Student: The target is an MliC family protein from Silvimonas: MLHLAQKALVTGLLALPALAWATPEQINGRYECANGQAFTVQSNAEMSHVRIRYAYRILDLAQTPVASGAAWGDGEWLWHSKGADSFLEHDGNMIAFECHKVAD

The starting nanobody, numbered sequentially along its chain, is: QVQLVESGGGLVQAGGSLRLSCAASGYTFSEYNMGWYRQAPGKERELVAGISSIGGSTYYADSVKGRFTISRDNAKNTVYLQMNSLKPEDTAVYYCAAGFFRRGSADYWGQGTQVTVSS

Predicted complex (target, then binder):
């Protein structure tokens, strides 16, 4: 259980930062959305890419910089996630609103 | 405790416009996703528009896309629904909603405001 967050480079004997250990298990799974859409997400080990299965499509999305949370896109599709909430866009239009991972 | 109060509903001719407002109180408004649902007689409630707390991204049902606009003013704890080019099919009770959204449901609801579009 240790992965370094950006602020954890300076580690004292009195502190152990815990913010750098996000894992594929935390984001992989089935998502259900308030507007009735659903999809599944599976990331690679580095979480640099995700594969989303949506409406009989397979989307291979690469991590994209965002101001908060995390996002993956291919210029046409964007999956944006923050905490327990996410949404899916196509061509800049949100097509899936307030999407949450379903418990296994 | 979260309270949501809608206003701005009424009777309008087809092709006309209305602006709905929803005043929120009780919690930090900027942290909630907000949405508008509507329910016509004999039909299930449907999500019409949503606005995410993540960057303010907006969602619209296909039936209202291009005609309705959702926006929020965090300083006033208020969400708006601008409804243009209204059709008789838009006749419904409109509800403001907040919190964790689910298919046809949300954590917090207003009392609703009637919108009636005459032909």
């Amino acid at each position: 259980m240790l992965h370094l967050a950006q602020k954890a480079l300076v580690t004292g004997l009195l502190a152990l930062p815990a913010l750098a250990w996000a894992t594929p298990e935390q984001i992989n799974g089935r998502y259900e959305c308030a507007n009735g859409q659903a999809f599944t997400v599976q990331s690679n080990a580095e979480m640099s890419h995700v594969r989303i299965r949506y409406a009989y499509r397979i989307l291979d999305l690469a991590q994209t910089p965002v101001a908060s949370g995390a996002a993956w896109g291919d210029g046409e599709w964007l999956w944006h996630s923050k905490g327990a909430d996410s949404f899916l866009e196509h061509d800049g239009n949100m097509i899936a609103f307030e999407c949450h991972k379903v418990a296994d | 405790q979260v309270q949501l109060v809608e206003s701005g509903g009424g009777l309008v001719q087809a092709g006309g416009s209305l602006r709905l407002s929803c005043a929120a109180s009780g919690y930090t408004f900027s942290e909630y996703n907000m949405g508008w649902y509507r329910q016509a007689p004999g039909k299930e409630r449907e999500l019409v528009a949503g606005i995410s707390s993540i960057g303010g991204s907006t969602y619209y049902a296909d039936s209202v896309k291009g005609r309705f606009t959702i926006s929020r003013d965090n300083a006033k704890n208020t969400v708006y629904l601008q409804m243009n080019s209204l059709k008789p099919e838009d006749t419904a009770v409109y509800y403001c909603a907040a919190g964790f959204f689910r298919r046809g449901s949300a954590d917090y609801w207003g009392q609703g405001t009637q919108v009636t579009v005459s032909s």

Tutor: All structures and binding changes here are computed predictions, not observations.

Student: Does predicted binding get worse or better with G99V?

Tutor: Worse, most likely. G99, in the binder's CDR3, only grazes target E98, and the valine design has no reliable pose. A branched side chain may not fit where glycine does. The starting design remains the parent, the best so far, on which changes are made.

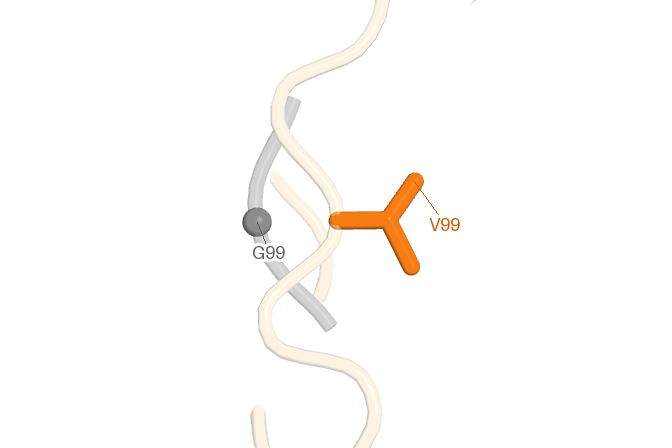
G99V, with no target residue near enough to draw; close-ups show old side chains gray, new ones orange and target residues blue. In every panel, a dashed line is a polar contact in that particular model; the text follows the consensus of the predictions, so the two can differ.

Student: Is the binder worse than the parent after Y59K?

Tutor: Yes, it is predicted to bind far worse. In CDR2, Y59 rests against target N35, M94 and F97, whereas the lysine design cannot be placed with confidence. A flexible, charged chain probably substitutes poorly for a ring on this largely hydrophobic patch.

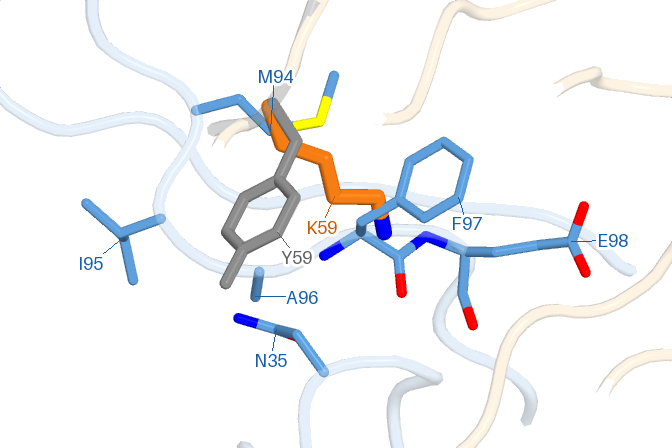
Y59K laid onto the parent's pose, near target N35, M94 and F97.

Student: I only have budget for designs that improve binding. Does R103L qualify?

Tutor: It doesn't; predicted binding drops sharply. R103 in CDR3 merely brushes target A34 and G36, yet leucine leaves the pose uncertain. Such light contacts don't explain so large a loss.

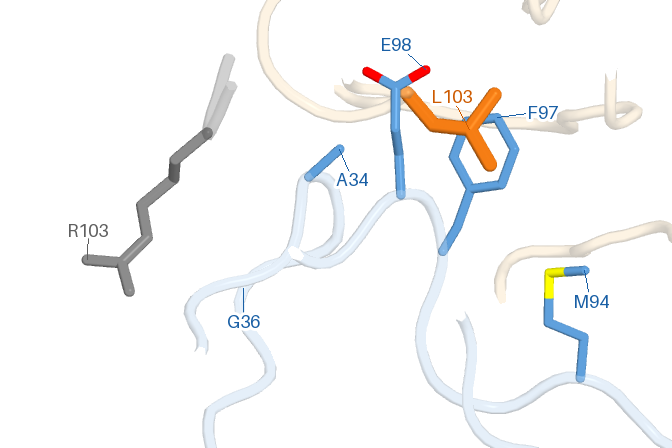
R103L laid onto the parent's pose, near target A34 and G36.

Student: What about F100T with F101G, worse or better?

Tutor: Far better, most likely, and this becomes the parent. Beforehand, the binder's F100 lies against target H100, while its F101 packs against target A34, F97 and E98, with a backbone hydrogen bond to E98. The smaller CDR3 residues only skim the target around A84, D85 and E98. Losing contacts doesn't explain a gain, though shedding bulk may let the rest of the binder sit better. This design cannot separate the two changes.

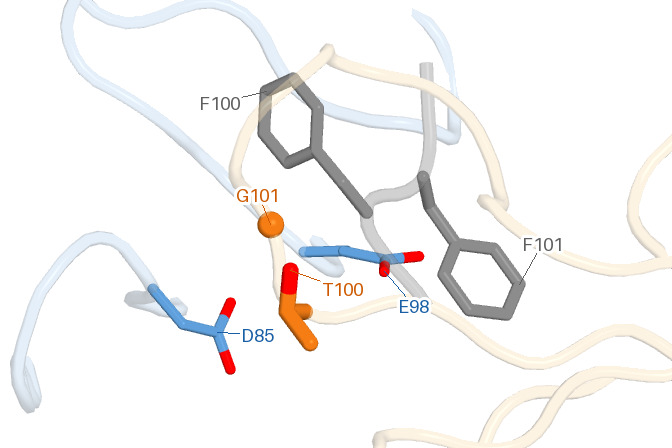
F100T and F101G, with the old binder laid onto the new pose, beside target D85 and E98.

Student: Does S57V make a worse binder than this parent?

Tutor: Yes, far worse in the prediction, with no dependable pose. S57 in CDR2 sits against target F87 and hydrogen-bonds to target E89. Valine has no hydroxyl to offer that carboxylate, and its extra bulk may also interfere.

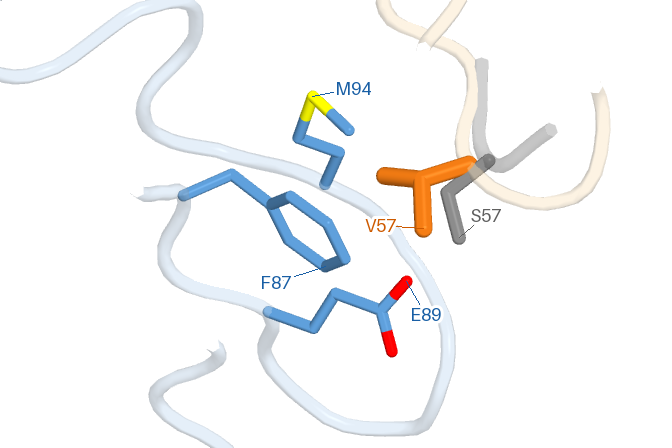
S57V laid onto the parent's pose, near target F87, E89 and M94.

Student: Does I51V earn a place in my budget?

Tutor: It does; predicted binding goes up, and the change is kept. Either side chain at this CDR2 position has only glancing contact with target F97. Elsewhere, the binder's N33 gains a hydrogen bond to target E98, so trimming a methyl group may help indirectly, by adjusting how the loops sit.

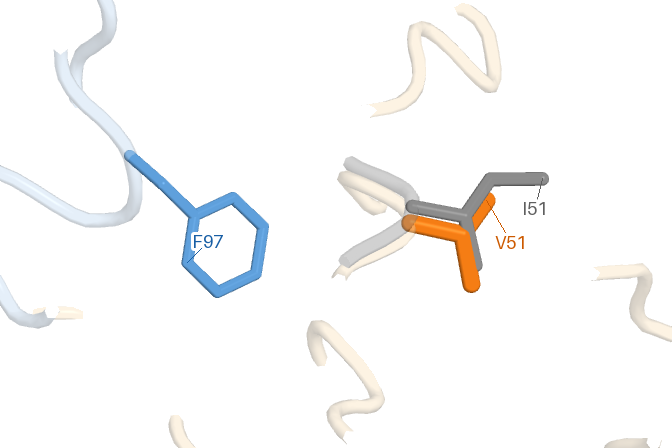
I51V beside target F97.

Student: Is predicted binding worse or better with T100K?

Tutor: Much worse, most likely. The binder's T100 lightly touches target A84, D85 and E98, and lysine yields no trustworthy pose. Nearby acids might seem to invite a positive charge, but perhaps a long side chain doesn't fit here.

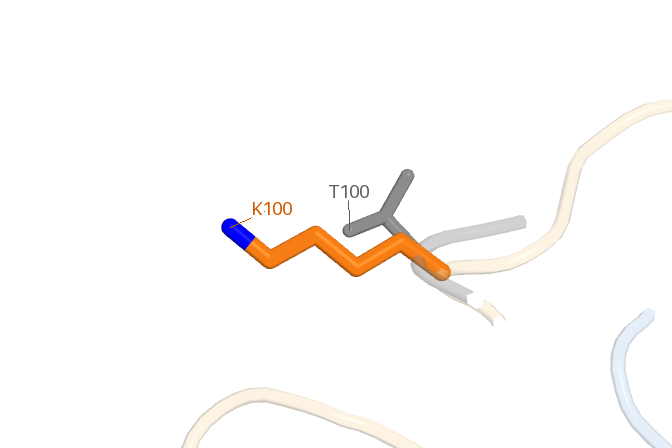
T100K, with no target residue close enough to draw.

Student: Is the binder worse than the parent after G104L?

Tutor: No, it is predicted to bind about the same. G104 in CDR3 just reaches target H100. Leucine packs against target E32 and H100, and the binder's Y59 gains a hydrogen bond to target N35. The added contacts bring no clear benefit, so glycine stays.

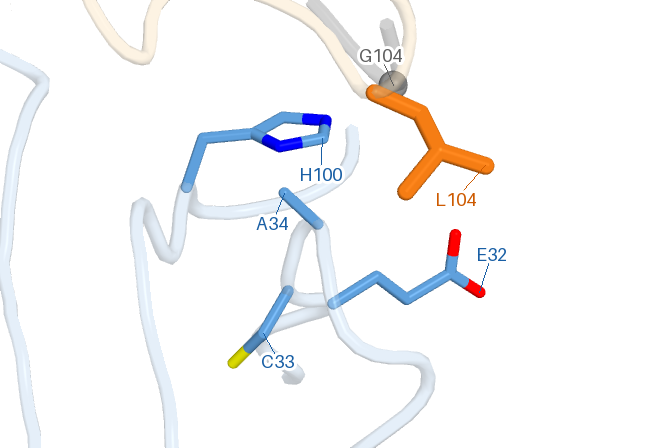
G104L near target E32, C33, A34 and H100.

Student: Does G55T qualify as an improvement?

Tutor: It qualifies; expected binding rises, making this the parent. G55 in CDR2 has no consistent target contact, while threonine settles against target H80 and F87. The binder's S57 loses its packing on F87, but a short branched side chain meeting both rings plausibly outweighs that.

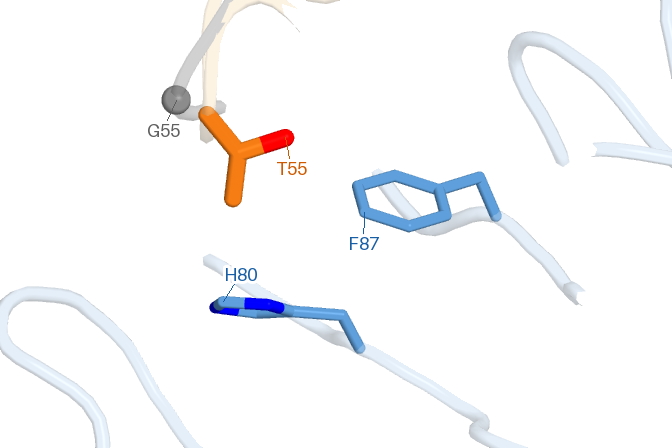
G55T beside target H80 and F87.

Student: Can you tell me whether predicted binding gets worse or better with S52Q and R103Y together?

Tutor: Far worse, most likely, and the pose is unresolved. In the parent, S52 in CDR2 packs against target F87, and R103 in CDR3 grazes target H100. Glutamine may crowd the ring, or losing arginine's charge may hurt; neither change can be singled out.

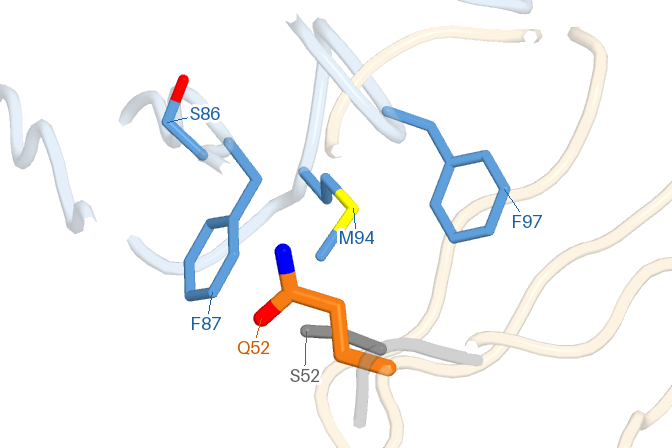
S52Q laid onto the parent's pose, near target S86, F87, M94 and F97.

Student: Does T55K leave the binder worse than the parent?

Tutor: Yes, it is modelled to bind worse. Lysine keeps contact with target F87 and forms a salt bridge with target E89, but gives up target H80. An exposed salt bridge competes with water, and may be worth less than threonine's compact fit against both rings.

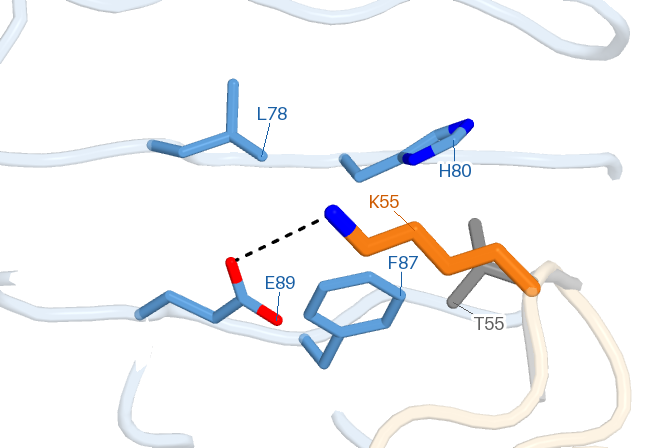
T55K near target L78, H80, F87 and E89.

Student: Is G50K with R102K worth my budget?

Tutor: It isn't; predicted binding falls steeply, with no convincing pose. G50 in CDR2 lies just within reach of target F97, and R102 in CDR3 brushes target A84. Putting a long, charged chain near that ring seems more disruptive than swapping two basic residues, but the effects aren't separated.

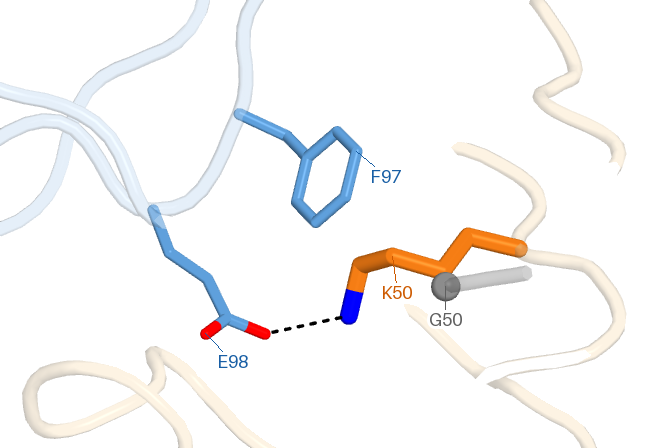
G50K near target F97 and E98.

Student: Does modelled binding get worse or better with T100F?

Tutor: Much worse, most likely. The binder's T100 only skims target D85 and E98, yet restoring phenylalanine leaves no reliable pose. This isolates position 100: in the present parent, threonine matters in its own right. As with lysine, excess size is a reasonable inference.

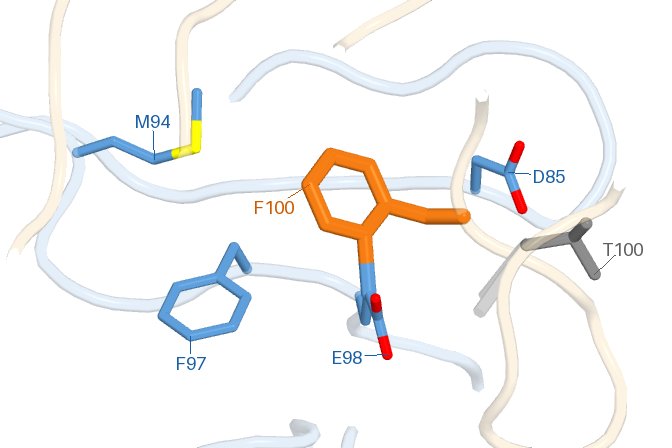
T100F near target D85, M94, F97 and E98.

Student: Is the binder any worse after R103K?

Tutor: No, computed binding is about the same, and the parent keeps arginine. Both residues make only slight contact with target H100. Set beside the earlier leucine design, this suggests that a positive or strongly polar side chain matters here.

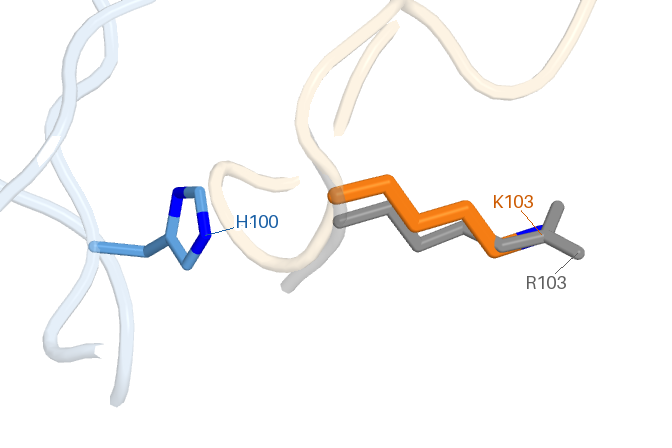
R103K beside target H100.

Student: Would I54L with G101Y qualify for the budget?

Tutor: It wouldn't; predicted binding goes down. In CDR2, I54 packs against target H80, K82, D85 and F87, and leucine retains only K82 and F87. In CDR3, light contact from G101 gives way to Y101 packing on target K82, with backbone-to-backbone hydrogen bonds to target A84 and D85. The binder's G104 and A106 also gain backbone hydrogen bonds, to target H100 and E98 respectively. The lost packing may outweigh all this, though either change could be responsible.

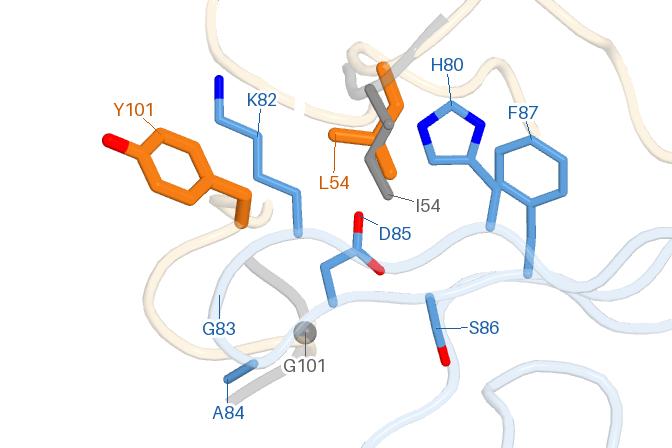
I54L and G101Y near target H80, K82, A84, D85 and F87.

Student: And S57D with T100I, worse or better?

Tutor: Far worse, most likely, with no settled pose. The binder's S57 hydrogen-bonds to target E89, which aspartate could repel. Isoleucine replaces the binder's small, polar T100 with something larger and greasier near target D85 and E98. Either or both could account for the loss.

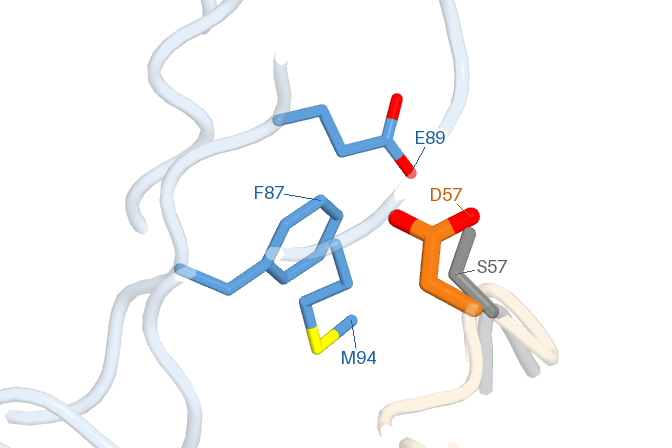
S57D laid onto the parent's pose, near target F87, E89 and M94.

Student: Is the N33H design a worse binder than the parent?

Tutor: Yes, it is expected to bind far worse. N33 in CDR1 hydrogen-bonds to target D85 and E98 and packs against target F97 and E98. The histidine design cannot be placed reliably; its larger ring probably cannot reproduce the amide's hydrogen-bonding geometry.

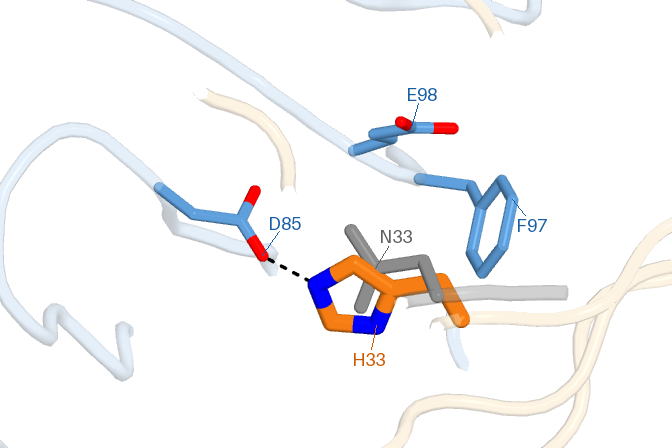
N33H near target D85, F97 and E98.

Student: Does R103V make the cut?

Tutor: It doesn't; predicted binding drops a long way, and the pose is uncertain. The faint contact between the binder's R103 and target H100 doesn't explain that. Still, leucine and valine both fare badly while lysine is tolerated, consistent with a role for positive charge.

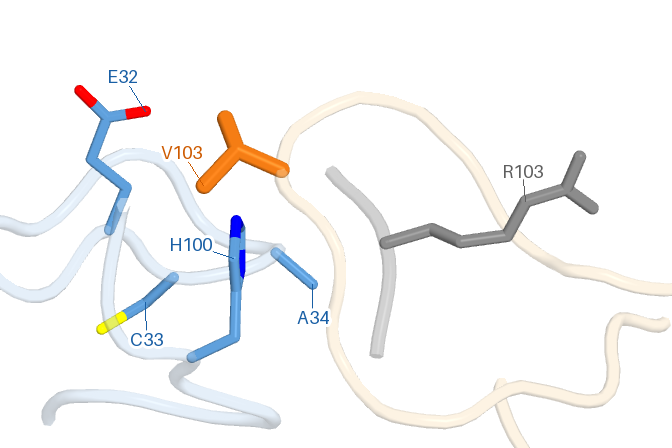
R103V laid onto the parent's pose, near target E32, C33, A34 and H100.

Student: Does S52I with I54L make predicted binding worse or better?

Tutor: Much worse, most likely. The binder's I52 extends serine's contact with target F87 to M94 and F97, but its L54 keeps only target H80 and K82, losing D85 and F87. The binder also loses N33's packing on target F97, T55's packing on target H80 and S57's hydrogen bond to target E89. Together, the changes may push neighboring residues out of position.

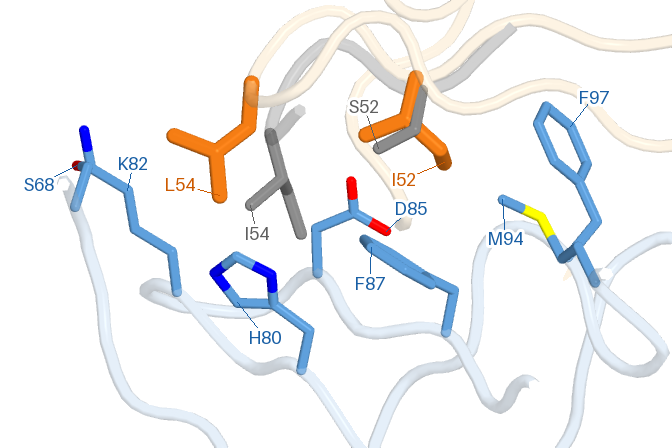
S52I and I54L near target H80, K82, D85, F87, M94 and F97.

Student: Which design is best overall?

Tutor: The one carrying I51V, G55T, F100T and F101G. It has a confidently modelled interface and is predicted to bind far better than the start: QVQLVESGGGLVQAGGSLRLSCAASGYTFSEYNMGWYRQAPGKERELVAGVSSITGSTYYADSVKGRFTISRDNAKNTVYLQMNSLKPEDTAVYYCAAGTGRRGSADYWGQGTQVTVSS

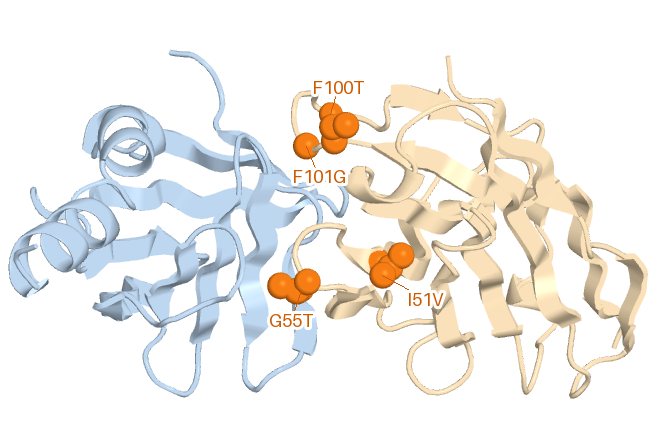
The final complex, with the target pale blue, the binder pale orange and side chains that differ from the start as orange spheres.

Student: So what does this target want from a binder?

Tutor: The predictions favor a close fit around target F87 and F97, supplied largely by CDR2. The binder's branched I54 covers target H80, K82, D85 and F87, its compact T55 meets H80 and F87, and its small S52 also lies against F87. Its aromatic Y59 covers target N35, M94 and F97, while hydrophobic framework L47, never varied, meets target A34, N35 and F97. Small polar side chains serve the target's acids: binder N33 hydrogen-bonds to D85 and E98, and binder S57 to E89.

In support, the predictions favor valine at binder position 51, small residues at 100 and 101, with firmer evidence for T100, and arginine or lysine at 103. They argue against bulk at 100, hydrophobic residues at 103, valine at 57, histidine at 33 and lysine at 55 or 59. Extra contacts alone, even a salt bridge, don't ensure better predicted binding.